Editing a minibinder against a heavy-metal-associated domain protein

The target is a heavy-metal-associated domain-containing protein from an Ignavibacteriota bacterium.

Target sequence, possibly one domain of the protein: MALLFLQLVDAQDEPQRCTLNVKGMTCGGCVSRVKSAVSKLDGVQAVDVSLEKGIAEVTYTPAKLSQKDLIASIEKTGFSASLAEPPQEKKDKAEMEMPSSSEFDEARAKLQAGKEKLAKDGKYSCCISPSCNFCAIAMNMCPCGMNVTKGEPVCGECKGGWMSGYGAIPDIKPENVKIMPPDKAKMGYEMRAKMMNMAKPTKEKK

Starting sequence of the 79-residue binder: MSRRLRIFRRYLRNYMEKKLPGYEEKDLEKLVEVFEKEGILSFLFYAQDYAYKNYVEKLDHDDWLDFYVFLFLLKRRFG

Every gain, loss and neutral effect described here is a computational estimate, and the structures are likewise predicted rather than measured.

1. What does L44M, in the binder's third helix, do to the complex? The edit is predicted to destabilize it. Leucine rests against the target's F134 and I137, and methionine keeps both while reaching A138. Binder L41 and Y46 also gain contacts with target M139 and D183, respectively. These additions do not explain the loss, though holding a flexible methionine still may carry a cost. The starting design remains the parent sequence, the best so far and the basis for the next edit.

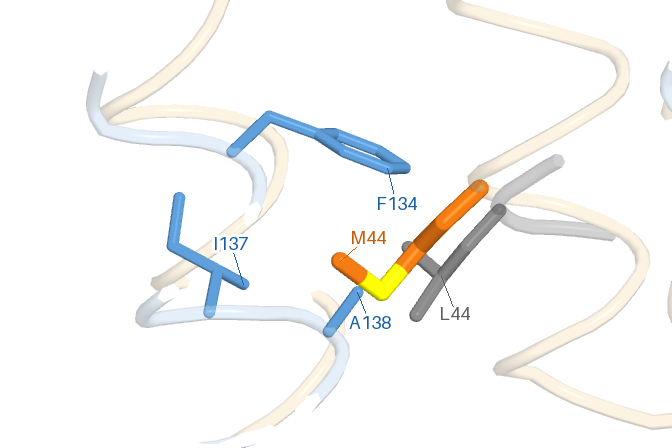
L44M beside target F134, I137 and A138, with the old side chain in gray, the new one in orange and target residues in blue. The close-ups each come from a single predicted structure, whose polar contacts are dashed; the description keeps to bonds found in a majority of the models.

2. How does R77L, in the binder's fourth helix, fare? Predicted binding is about the same. Arginine forms a salt bridge with target E103, whereas leucine finds no lasting partner, and binder Y11 also loses touch with target M96. The charge pair therefore seems to contribute little, as is common where water competes for charged groups. The parent sequence keeps R77.

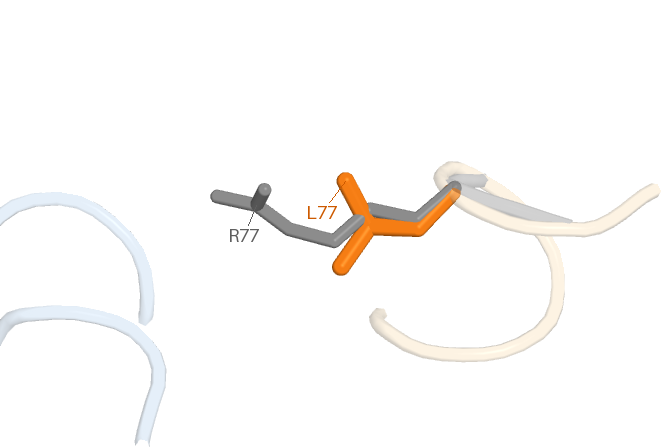
R77L, with the old binder laid onto the new pose and no target residue near enough to draw.

3. Does shortening a fourth-helix side chain with L65V make a difference? It is predicted to leave the complex about as stable as before. Both leucine and valine only graze the target's R108 and N133, so there is probably little interaction here for the smaller residue to lose. L65 stays.

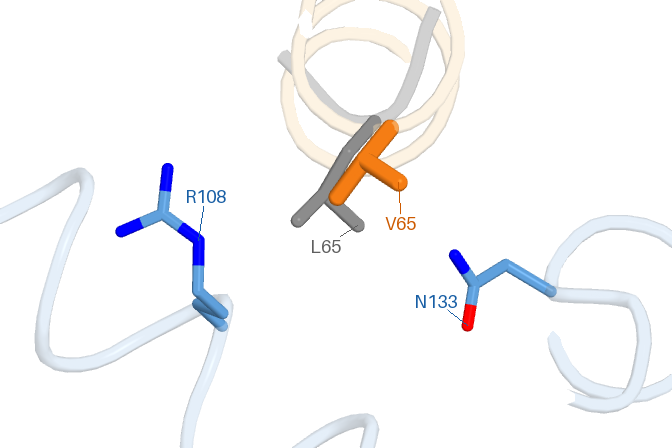
L65V with target R108 and N133.

4. What if binder position 77 takes histidine, in R77H? The computed effect is neutral. A hydrogen bond to target E103 replaces the salt bridge. Since arginine, histidine and leucine all perform similarly, this position near the binder's end appears to need neither a charge nor a polar link to the target. The edit is not carried forward.

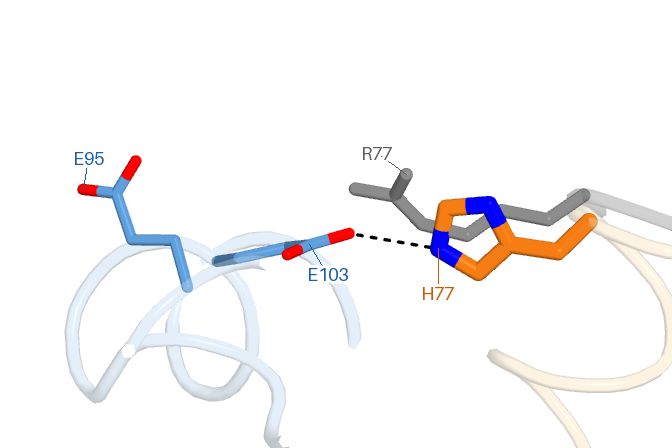
R77H with target E95 and E103.

5. What follows from H61R, early in the binder's fourth helix? This edit is predicted to improve binding. Histidine only brushes the target's P130, while arginine lies against Y166, another loop residue of the target. Arginine is long and ends in a flat, positively charged group that suits aromatic rings, so reaching the tyrosine is a plausible source of the gain. H61R becomes part of the parent sequence.

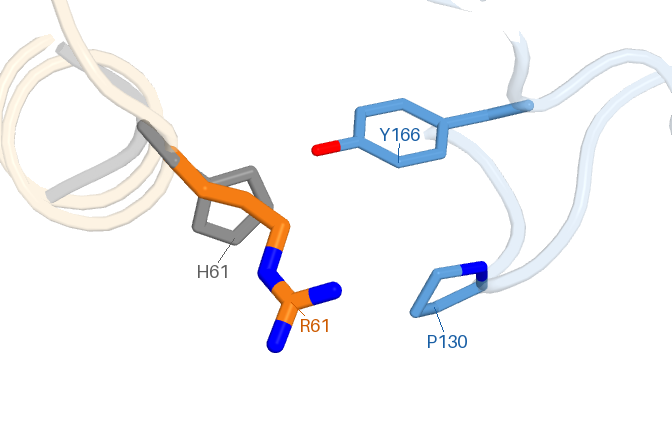
H61R with target P130 and Y166.

6. How does the binder's fourth helix take an aromatic ring, in L73F? Binding is predicted to hold steady. Leucine touches target P99 and A107; phenylalanine keeps P99 but exchanges A107 for E103. Nearby, binder R76 gains a salt bridge with target E106. The larger side chain seems to shift the contact surface without a net benefit, and the parent sequence is unchanged.

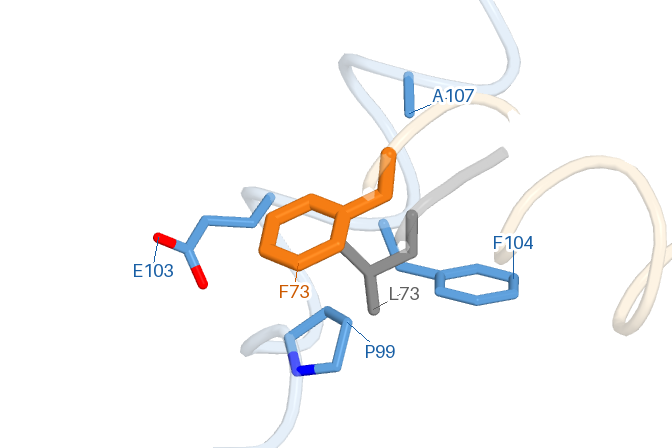
L73F with target P99, E103, F104 and A107.

7. What happens when Q48N shortens an amide side chain in the binder's third helix? Predicted stability hardly moves. Glutamine meets target F134, C155 and G156 and hydrogen-bonds to the G156 backbone. Asparagine retains only F134, but binder Y52 now reaches target G156. That new contact may compensate, or the hydrogen bond may be worth little. Q48 is retained.

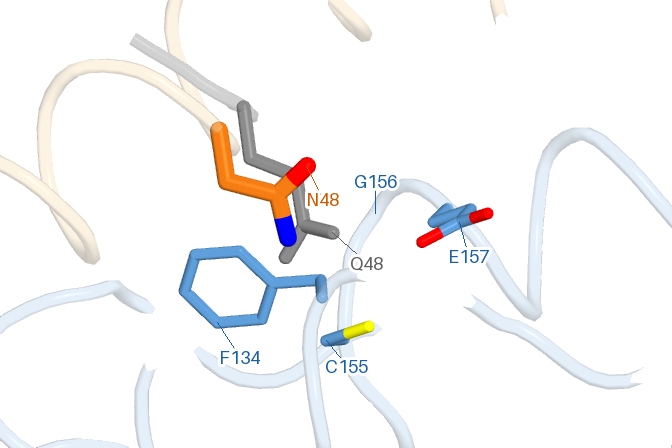
Q48N with target F134, C155, G156 and E157.

8. What is the effect of F45M, also in the third helix? It is predicted neither to improve nor to impair binding. Phenylalanine sits among the target's F134, A138, M139, P182, A185, K186 and Y189, a largely nonpolar patch. Methionine gives up A138, M139 and Y189 but keeps the rest. Meanwhile, binder E38 forms a salt bridge with target K186, and binder R61 hydrogen-bonds to the backbone of target S129. A flexible hydrophobic chain apparently covers enough of the patch, perhaps helped by those additions. The parent sequence keeps F45.

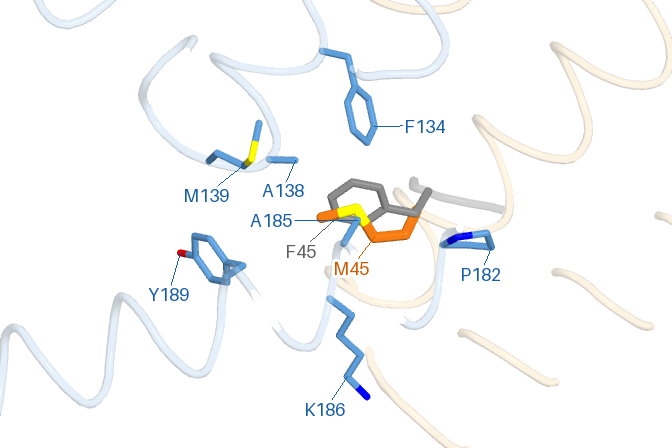
F45M with target F134, A138, M139, P182, A185, K186 and Y189.

9. Does the extra carbon of V69I, in the binder's fourth helix, matter? No real change in binding is predicted. Valine sits against target F104, A107 and R108, and isoleucine holds F104 and R108 while losing A107. Both are branched and nonpolar, and this face of the target helix seems to offer no reward for the added bulk. V69 remains.

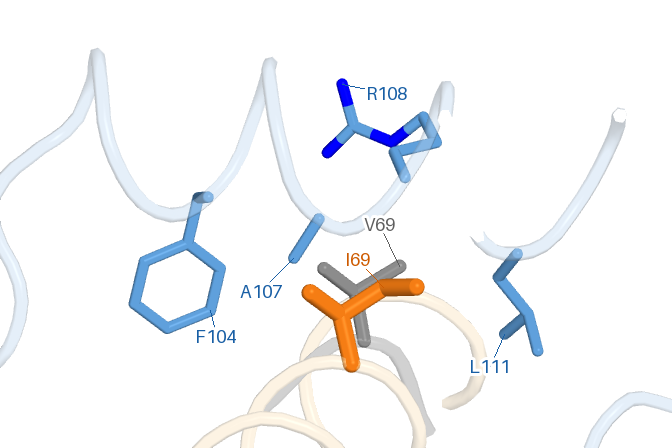
V69I with target F104, A107, R108 and L111.

10. What comes of L73I, which moves the branch point of a binder side chain without changing its size? The edit is predicted to stabilize the complex. In the parent sequence, leucine contacts target P99 and A107; isoleucine keeps both and adds E103 and F104. It may fit this surface more closely than either leucine or phenylalanine, which reaches E103 but loses A107. Binder R61 also gains a hydrogen bond to the target's S129 backbone, though that bond appears in trial 8 with no overall benefit. The parent sequence now carries H61R+L73I.

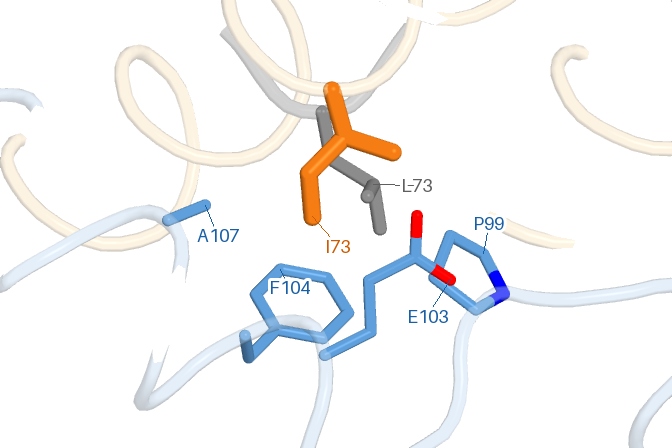
L73I with target P99, E103, F104 and A107.

11. How does adding a hydroxyl to the binder's ring, with F45Y, play out? The complex is predicted to be about equally stable. Tyrosine preserves the contacts with target F134, A138, P182 and A185 and drops those with M139 and K186. Like methionine, it still covers F134, P182 and A185, which suggests that nonpolar coverage matters more here than exact shape. The edit is set aside.

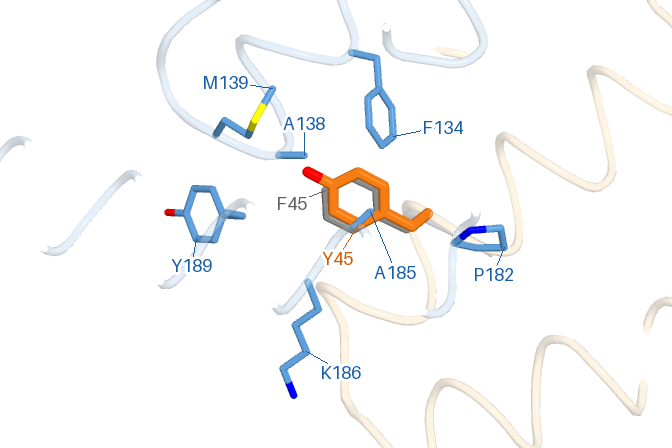
F45Y with target F134, A138, M139, P182, A185, K186 and Y189.

12. What does exchanging one positive binder residue for another, in R61K, do? Its predicted effect on binding is neutral. Lysine stays against target Y166 but loses arginine's contact with P130 and its hydrogen bond to the S129 backbone. Elsewhere, binder Y11 picks up target P99, and binder Y46 picks up target D183. Both long, positive side chains reach Y166 where histidine does not, supporting the inference that this contact underlies the gain in trial 5. R61 stays in the parent sequence.

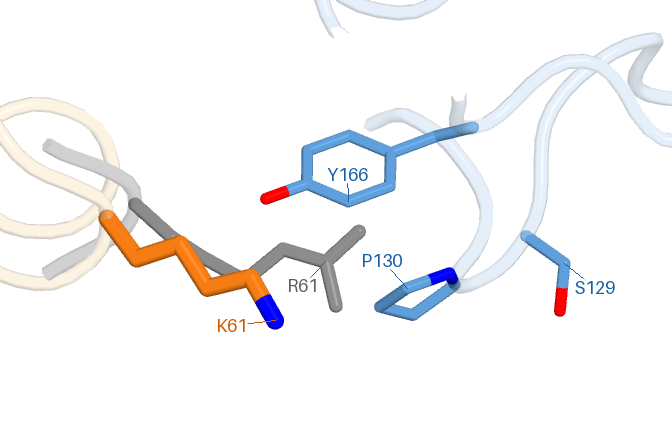
R61K with target S129, P130 and Y166.

13. Where does Y68R, in the middle of the binder's fourth helix, lead? It is predicted to impair binding. Tyrosine lies against target F134 and E157. Arginine forms a salt bridge with E157 and touches N133, but leaves F134. The binder's third helix is affected too: Y46 loses target P182, and Q48 loses both its contact with target C155 and its hydrogen bond to G156. The new charge pair probably cannot replace a ring that covers F134 and may help seat the neighboring helix. Y68 is kept.

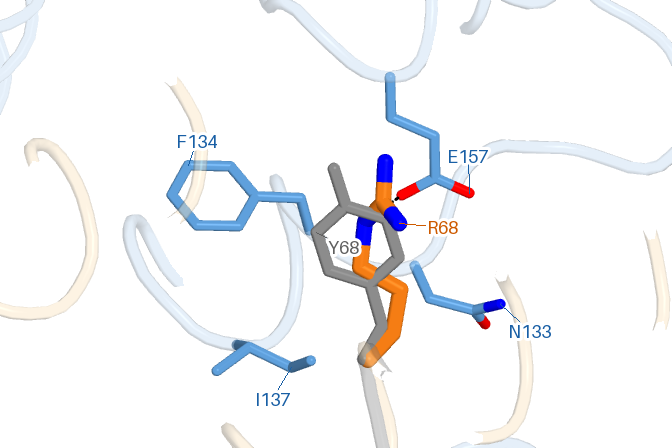
Y68R with target N133, F134, I137 and E157, the old binder laid onto the new pose.

14. How does the complex respond to Y46E, which puts a negative charge in the binder's third helix? Its predicted stability is essentially unchanged. Glutamate touches target P182 as tyrosine does, and binder Y11 gains a contact with target P99. Position 46 probably lies at the rim of the interface, where the carbon stem can meet the proline while the charge stays in water. The parent sequence retains Y46.

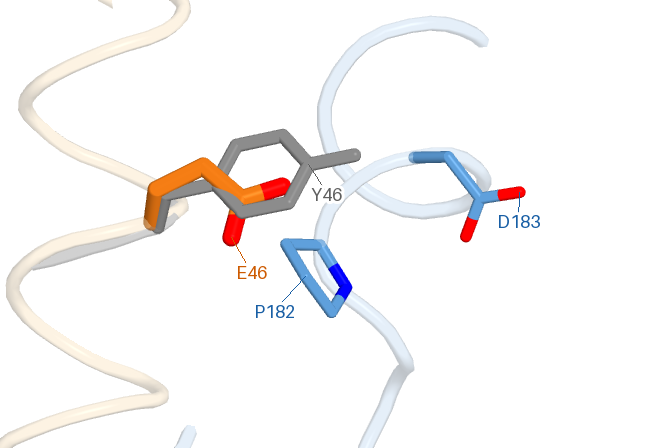
Y46E with target P182 and D183.

15. What about a negative charge at the adjacent binder position, with F45D? This is predicted to destabilize the complex severely. Phenylalanine contacts target F134, A138, M139, P182, A185 and K186, but the aspartate variant cannot be placed reliably on the target, so its contacts are unknown. Because methionine and tyrosine are tolerated, the likely problem is that a short, charged side chain covers little of the nonpolar patch and is costly to remove from water. F45 stays.

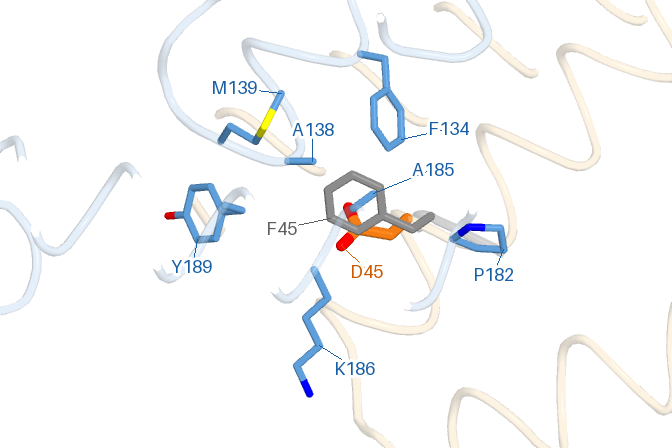
F45D laid onto the earlier design's pose, with target F134, A138, M139, P182, A185, K186 and Y189.

The best design overall carries H61R+L73I and is predicted to bind better than the starting design, with a confidently modelled interface.

Final sequence: MSRRLRIFRRYLRNYMEKKLPGYEEKDLEKLVEVFEKEGILSFLFYAQDYAYKNYVEKLDRDDWLDFYVFLFILKRRFG

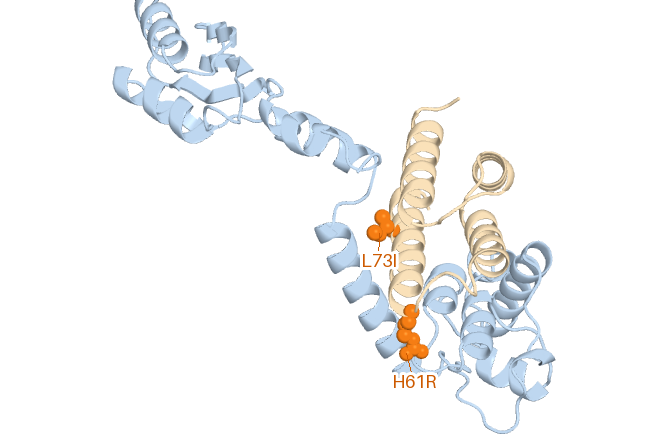
The whole final complex, with the target in pale blue, the binder in pale orange and the side chains changed by H61R+L73I as orange spheres.

The predictions favor a binder whose third and fourth helices cover the nonpolar surface around the target's F134, I137 and A138. Binder position 45 calls for a large, mostly hydrophobic side chain, with phenylalanine, methionine and tyrosine serving about equally. Position 68 does better with tyrosine than arginine, and position 44 with leucine than methionine. Isoleucine is the preferred residue among those tried at binder position 73, facing target P99, E103, F104 and A107. At binder position 61, the preference is for a long, positive side chain that reaches target Y166.

Binder positions 46, 48, 65, 69 and 77 tolerate the edits tried, without a predicted gain. The predictions argue most strongly against aspartate at position 45, and also against trading the ring at position 68 for a salt bridge. Against this target, well-fitted contact with nonpolar and aromatic surfaces appears a better guide to predicted binding than added salt bridges or hydrogen bonds alone.